The target is the toxin YoeB from a Candidatus Uhrbacteria bacterium.

Target sequence: MPPEILRITEKKHIIPYLEARQLMQQYEKVKAQLLSGDTFRTSFKELNPQNSGIWSFRINKQFRAHSIFNGNTLRVYKIDNHQ

Starting antibody Fv, with heavy (HC) and light (LC) chains each numbered sequentially: VH: EVQLVESGGGLVKPGGSLKLSCAASGFTFSKYAMSWVRQSPEKRLEWVAEVSGSSLFIYYPDTLTGRFTISRDNAKNTLYLEMTSLRSEDTAMYYCASERYYFEYWGQGTLVTVSA VL: DIVMTQSPSSLAVSVGEKVTMSCRSSQSLLDDDGKSSKLAWFQQKPGQSPKMLIYWASTRYSGVPDRFTGSGSGTDFTLTISSVQAEDLAVYYCKQYDDDYTFGGGTKLEIK

All structures and binding effects here come from computation, not from measurement.

## Mutant 1: LC K35Y

With LC K35Y, predicted binding is essentially unchanged. Neither lysine nor tyrosine makes steady contact with the target from this CDR-L1 position, so the starting sequence remains the working design.

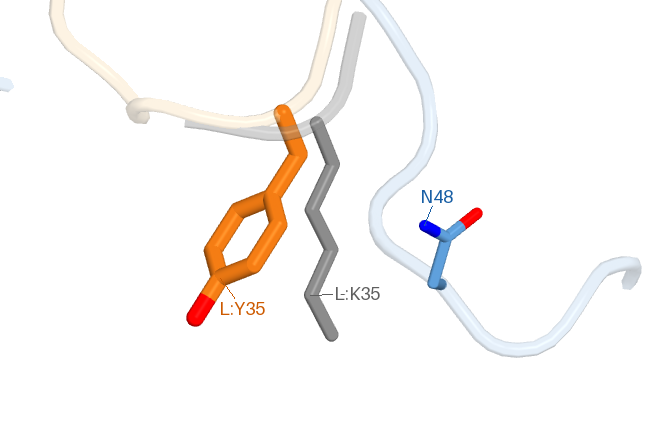
LC K35Y near target Asn48, with the old side chain gray, the new one orange and target residues blue. The close-ups each come from a single predicted structure, whose polar contacts are dashed; only those that persist from model to model count as bonds in the text.

## Mutant 2: LC D32R and Y97E

Combining LC D32R and Y97E gives a mutant predicted to bind far more weakly. LC Asp32 had a salt bridge with target Arg58, and LC Tyr97 lay against target Phe40. The mutant cannot be placed reliably, so charge repulsion at the first site and poor packing at the second are only possibilities.

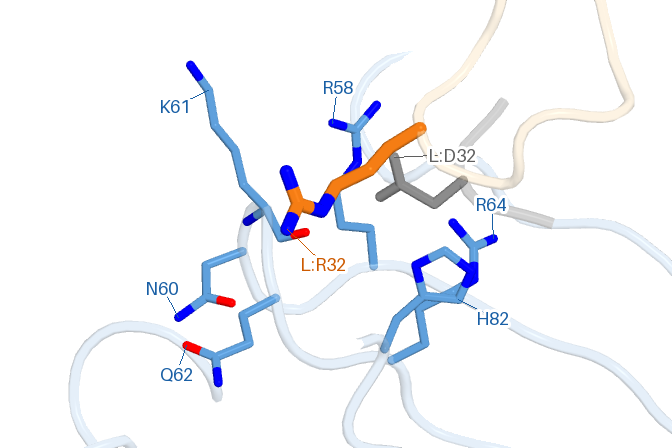
LC D32R with target Arg58, Lys61, Arg64 and His82.

## Mutant 3: HC S52T and Y102R

HC S52T with Y102R is inferior by the score, and its binding geometry is uncertain. HC Ser52 only grazed target Ser36, whereas HC Tyr102 in CDR-H3 packed against target Phe40 and hydrogen-bonded to the Phe44 backbone. Losing that tyrosine seems the likelier cause.

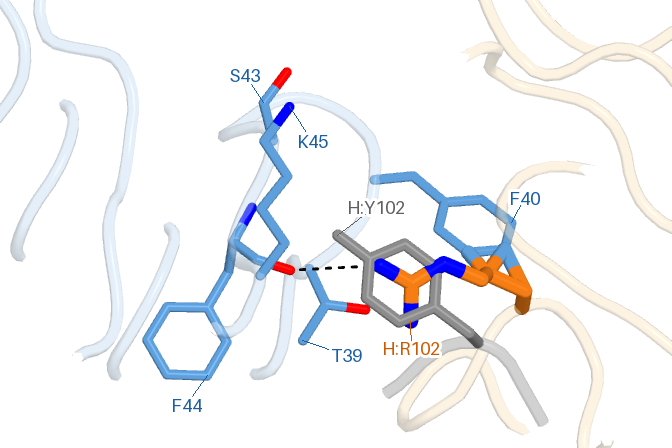
HC Y102R with target Thr39, Phe40 and Phe44.

## Mutant 4: HC Y102L and LC D32M

Pairing HC Y102L with LC D32M reduces predicted binding. No dependable pose emerges, but leucine has no hydroxyl to offer the target's Phe44 backbone, and methionine cannot form a salt bridge with its Arg58. Either loss could contribute.

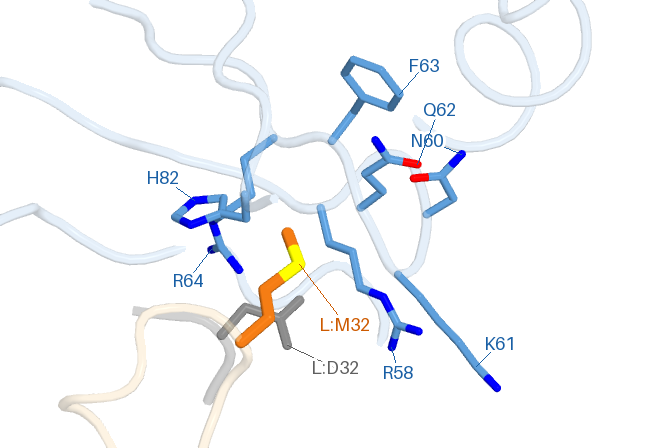
LC D32M with target Arg58, Lys61, Arg64 and His82.

## Mutant 5: HC E99R and LC K35Y

With HC E99R and LC K35Y, the modelled interface improves. HC Glu99 hardly reached target Gly37 and Phe40, while the longer arginine packs against Phe40. LC Tyr35 now rests on target Asn48. HC Arg100 and Tyr101 gain contacts with target Glu4, although CDR-H2 loses its hydrogen bonds to target Ser36.

Since K35Y alone was neutral, the arginine probably drives the gain, perhaps with the tyrosine's help. Both edits enter the working design.

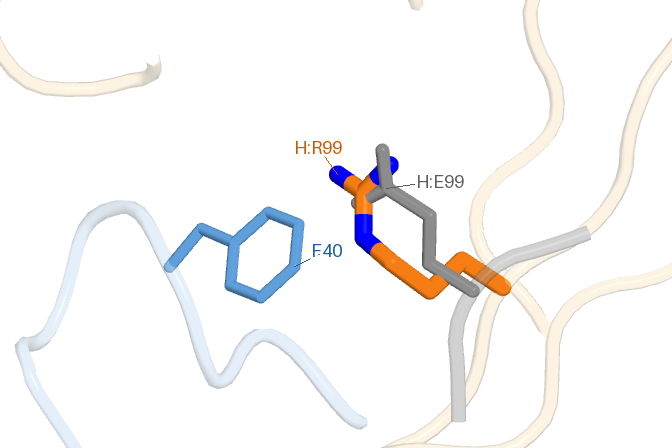
HC E99R with target Phe40.

## Mutant 6: HC G53A

The HC G53A mutant is predicted to bind worse. Both glycine and alanine just brush target Ser36, so local contacts do not explain this. Elsewhere, HC Arg100 loses its packing on target Glu4, and LC Lys38 approaches the like-charged target Arg58.

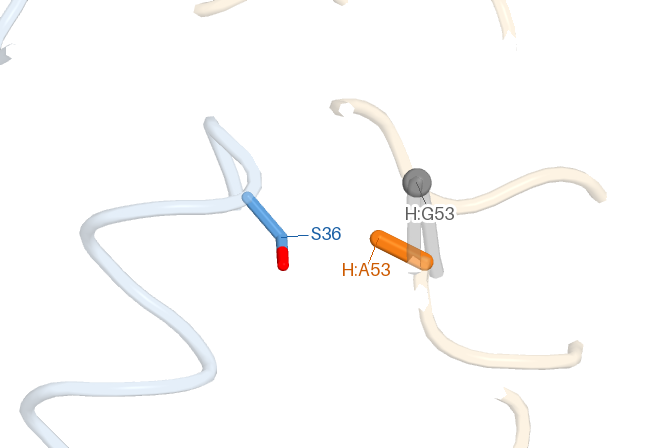
HC G53A with target Ser36.

## Mutant 7: HC A33L

HC A33L improves predicted binding. The CDR-H1 alanine scarcely met target Ser36, but leucine reaches the Gly37 and Asp38 loop, plausibly filling unused space. HC Arg99 also gains a salt bridge with target Asp38, though it now sits near the positive target Arg41. The working design takes on the leucine.

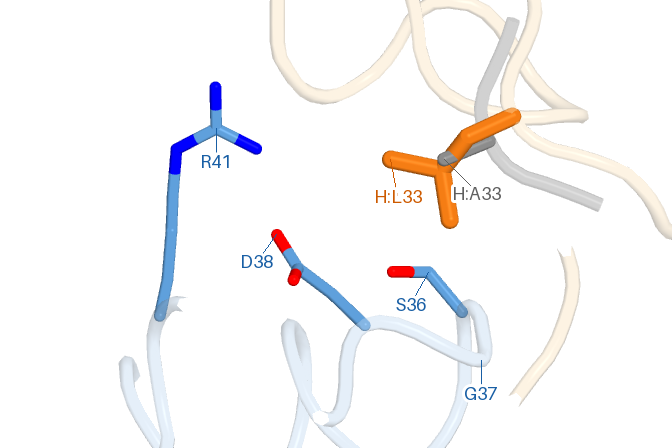
HC A33L with target Ser36, Gly37, Asp38 and Arg41.

## Mutant 8: HC E50W and LC W56D

Under HC E50W and LC W56D, the modelled interface deteriorates sharply. HC Glu50 formed a salt bridge with target Arg41, despite lying near the acidic Asp38, and LC Trp56 covered target Ser43 and Lys45. The edits remove both that charge and that broad ring, but they were not tested separately and the new pose is unreliable.

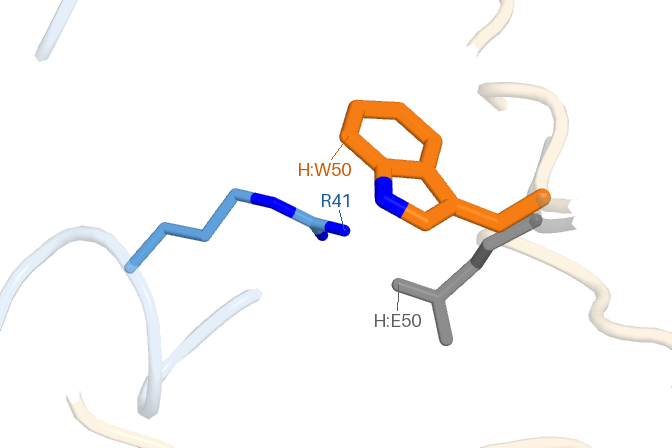
HC E50W with target Arg41, the mutant overlaid on the working design's pose.

## Mutant 9: HC R99L and LC G34F

HC R99L plus LC G34F is predicted to bind more weakly. Leucine gives up the salt bridge with target Asp38 and most of the contact with Phe40, and HC Lys31 and Arg100 lose their bridges to target Glu4. LC position 34 makes no lasting contact either way, which points toward the missing arginine.

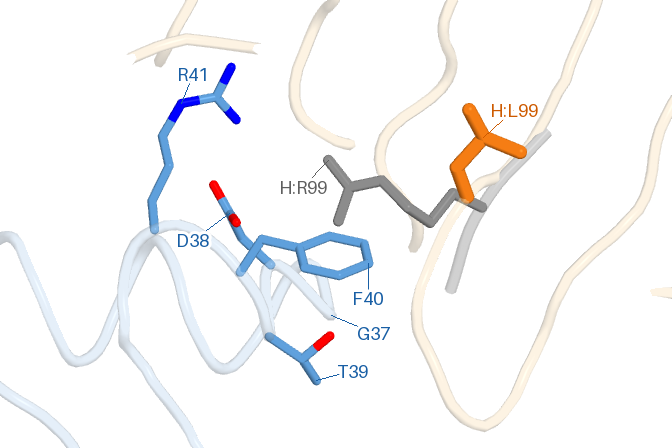
HC R99L with target Asp38, Phe40 and Arg41.

## Mutant 10: LC Y97R and Y101H

Predicted binding is reduced by LC Y97R with Y101H, both in CDR-L3. LC Arg97 still packs on target Phe40, as the tyrosine did. LC Tyr101 touched Phe40 and hydrogen-bonded to target Arg41, but the shorter histidine only skims Arg41, making it the more visible loss.

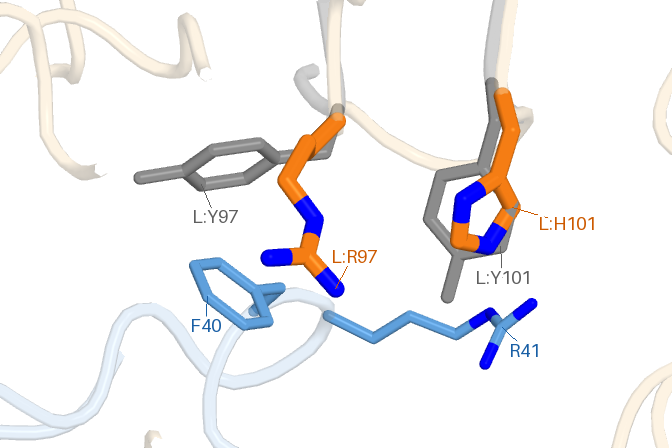
LC Y97R and Y101H with target Phe40 and Arg41.

## Mutant 11: LC D32S

LC D32S leaves predicted binding about level. The salt bridge with target Arg58 and packing on Lys61 give way to a hydrogen bond with Arg64, while a backbone hydrogen bond to target His82 survives. That salt bridge therefore looks dispensable. The working design keeps aspartate.

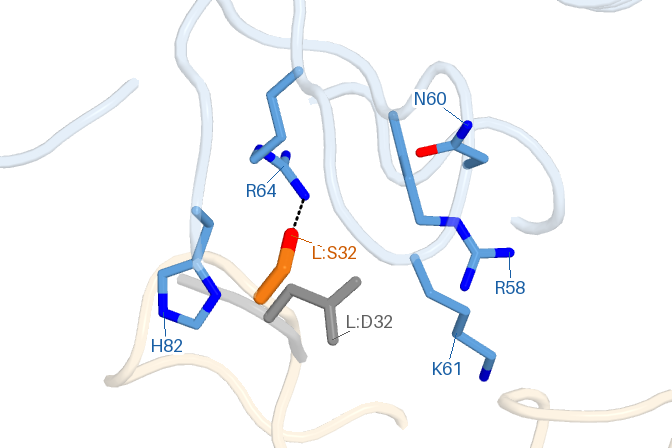
LC D32S with target Arg58, Lys61, Arg64 and His82.

## Mutant 12: LC Y35H and W56F

Together, LC Y35H and W56F are far inferior by the score. Histidine loses the tyrosine's contact with target Asn48. In CDR-L2, phenylalanine keeps the tryptophan's contact with target Lys45 but not Ser43. Smaller rings seem to cover this surface poorly, though the cost of each is unknown.

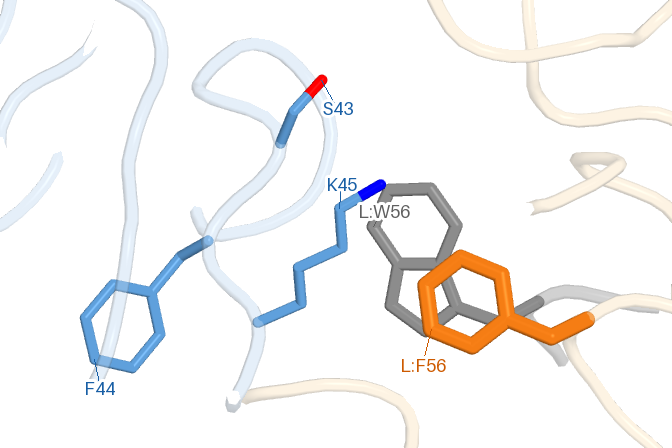
LC W56F with target Ser43, Phe44 and Lys45.

## Mutant 13: LC D31I and D32S

The LC D31I and D32S mutant is predicted to bind more tightly. LC Asp31 had salt bridges with target Lys45 and Arg64 and a hydrogen bond to Ser43, while isoleucine merely grazes Ser43. LC Ser32 rests on target His82, without the Arg58 bridge. LC Asp33 also loses its bridge to target Lys45, while LC Lys38 gains a hydrogen bond to the target's Phe40 backbone.

D32S alone was neutral, which implicates D31I or the combination. The contacts do not readily explain the gain, though exposed salt bridges often contribute little because water competes for the charges. Both edits join the working design.

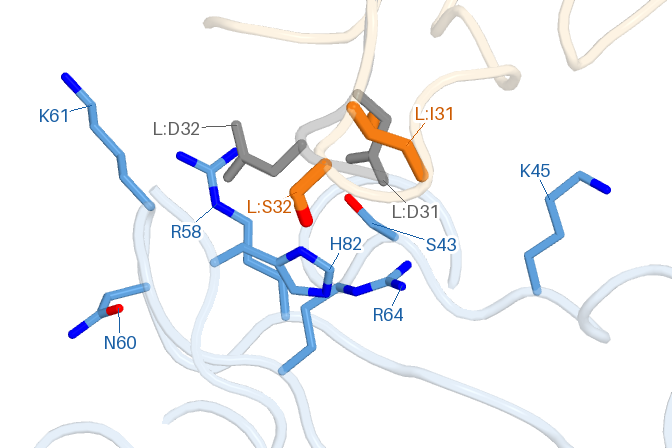
LC D31I and D32S with target Ser43, Lys45, Arg58, Arg64 and His82.

## Mutant 14: LC Y97L

Predicted binding holds roughly steady with LC Y97L. Leucine packs against target Phe40 as tyrosine did, and LC Tyr55 and Trp56 gain contact with that ring while HC Arg99 loses it. An aromatic side chain seems optional here, but the edit is not carried forward.

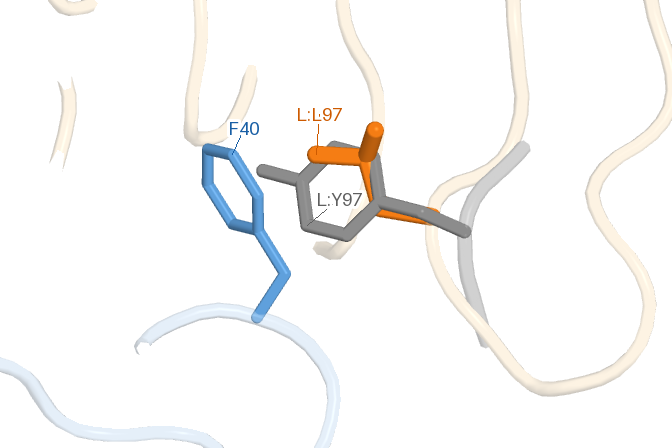
LC Y97L with target Phe40.

## Mutant 15: HC Y101F and F103I

HC Y101F with F103I is predicted to bind worse. Phenylalanine at 101 retains much of the packing but loses target Pro2 and the hydrogen bonds to target Glu4 and the Ile5 backbone. HC Ile103 still touches target Met1, as its predecessor did, so the missing hydroxyl is the likelier explanation.

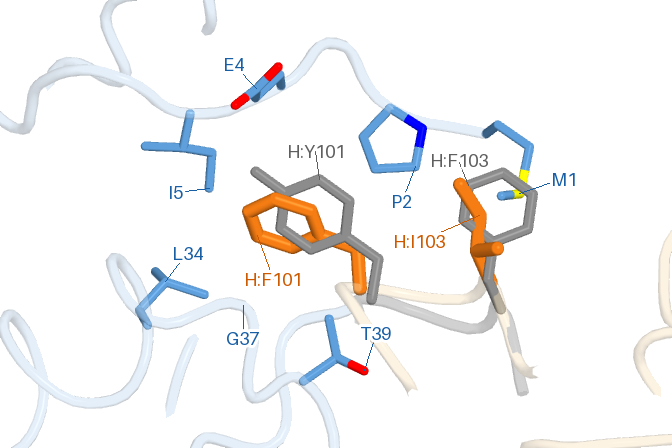
HC Y101F and F103I with target Met1, Pro2, Glu4, Ile5 and Thr39.

## Mutant 16: HC Y102I and LC Y101I

The modelled interface deteriorates with HC Y102I and LC Y101I. HC Ile102 keeps only target Met1, losing Thr39, Phe40 and the hydrogen bond to the Phe44 backbone. LC Ile101 loses both Phe40 and Arg41. Isoleucine apparently lacks the reach and polar tip that tyrosine brings to these sites.

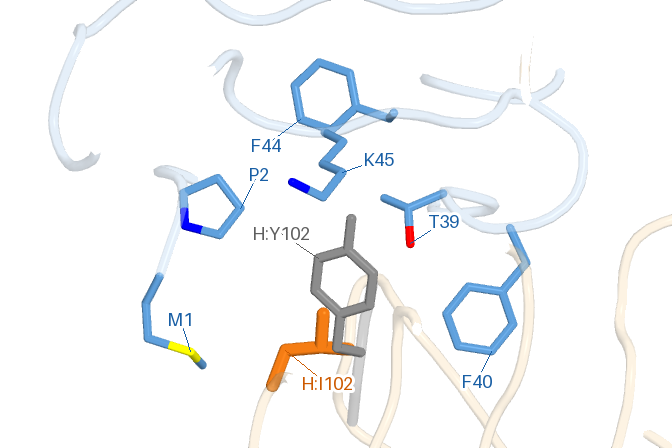
HC Y102I with target Met1, Thr39, Phe40 and Phe44.

## Mutant 17: HC L33Y and LC Y101S

HC L33Y and LC Y101S greatly reduce predicted binding. HC Tyr33 contacts target Ser36 and Asp38 instead of Gly37 and Asp38, and HC Arg99 loses its bridge to Asp38. LC Ser101 reaches neither target Phe40 nor Arg41. Too much bulk at one site and too little at the other may both matter.

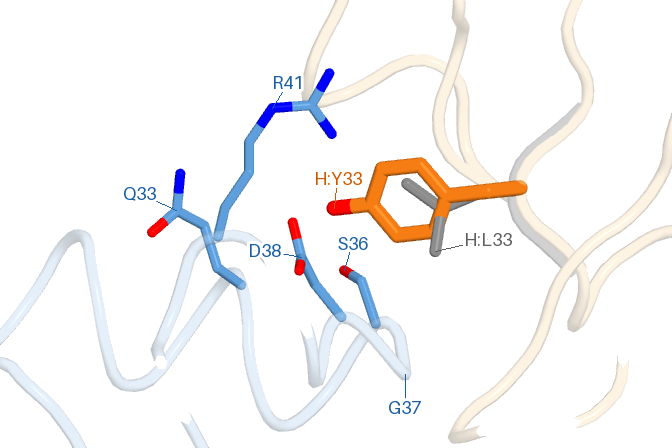
HC L33Y with target Ser36, Gly37, Asp38 and Arg41.

## Mutant 18: HC F57H

With HC F57H, the antibody is predicted to bind much more weakly. The CDR-H2 phenylalanine lay along the target helix at Lys29, Ala32 and Gln33, and histidine keeps only the last two. HC Tyr101 also loses its hydrogen bond to target Glu4. This single edit suggests that the helix prefers a larger, less polar ring.

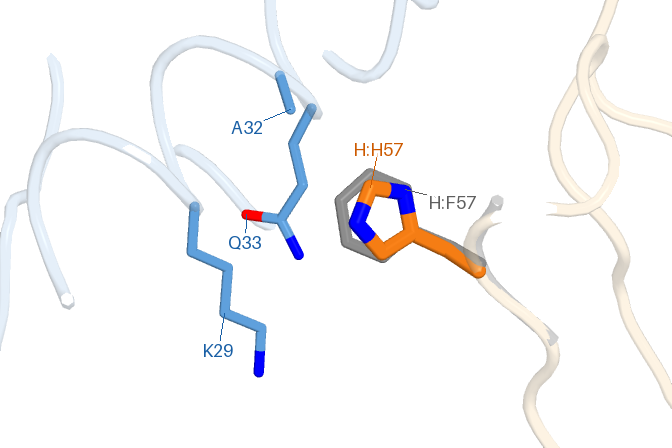
HC F57H with target Lys29, Ala32 and Gln33.

## What the predictions favor

The best design is mutant 13, carrying HC A33L and E99R with LC D31I, D32S and K35Y. It has a confidently modelled interface and is predicted to bind far better than the start.

Final sequence: VH: EVQLVESGGGLVKPGGSLKLSCAASGFTFSKYLMSWVRQSPEKRLEWVAEVSGSSLFIYYPDTLTGRFTISRDNAKNTLYLEMTSLRSEDTAMYYCASRRYYFEYWGQGTLVTVSA VL: DIVMTQSPSSLAVSVGEKVTMSCRSSQSLLISDGYSSKLAWFQQKPGQSPKMLIYWASTRYSGVPDRFTGSGSGTDFTLTISSVQAEDLAVYYCKQYDDDYTFGGGTKLEIK

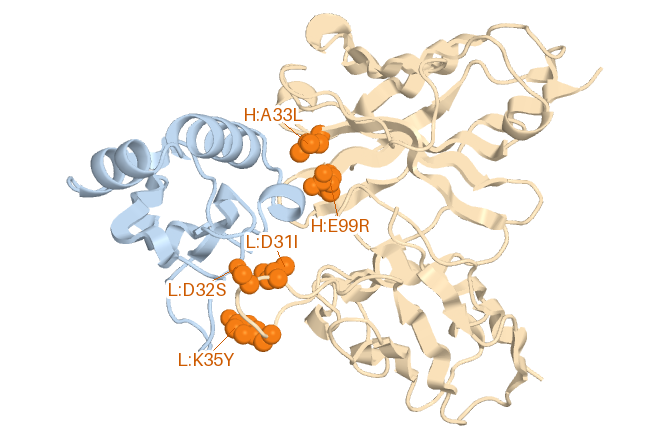
The whole final complex, with the target pale blue, the binder pale orange and side chains that differ from the start as orange spheres.

The predictions favor a close fit around the target's Gly37 to Arg41 stretch: leucine at HC 33, arginine at HC 99 to reach Asp38 and Phe40, and glutamate at HC 50 opposite Arg41. Tyrosines at HC 101, HC 102 and LC 101 combine packing with hydrogen bonds, to the target's N-terminal segment, Phe44 backbone and Arg41 respectively. LC 97 accepts tyrosine or leucine against Phe40.

Around that center, the models prefer phenylalanine at HC 57 on the helix, tryptophan at LC 56 over target Ser43 and Lys45, and tyrosine at LC 35 beside Asn48. Acidic residues at LC 31 and 32 appear unnecessary, despite the basic surface they face.

The predictions argue against histidine at HC 57, alanine at HC 53, and shrinking the other favored aromatics or removing their hydroxyls. That last warning, like the support for HC Glu50, rests on paired edits and is less certain for any one position.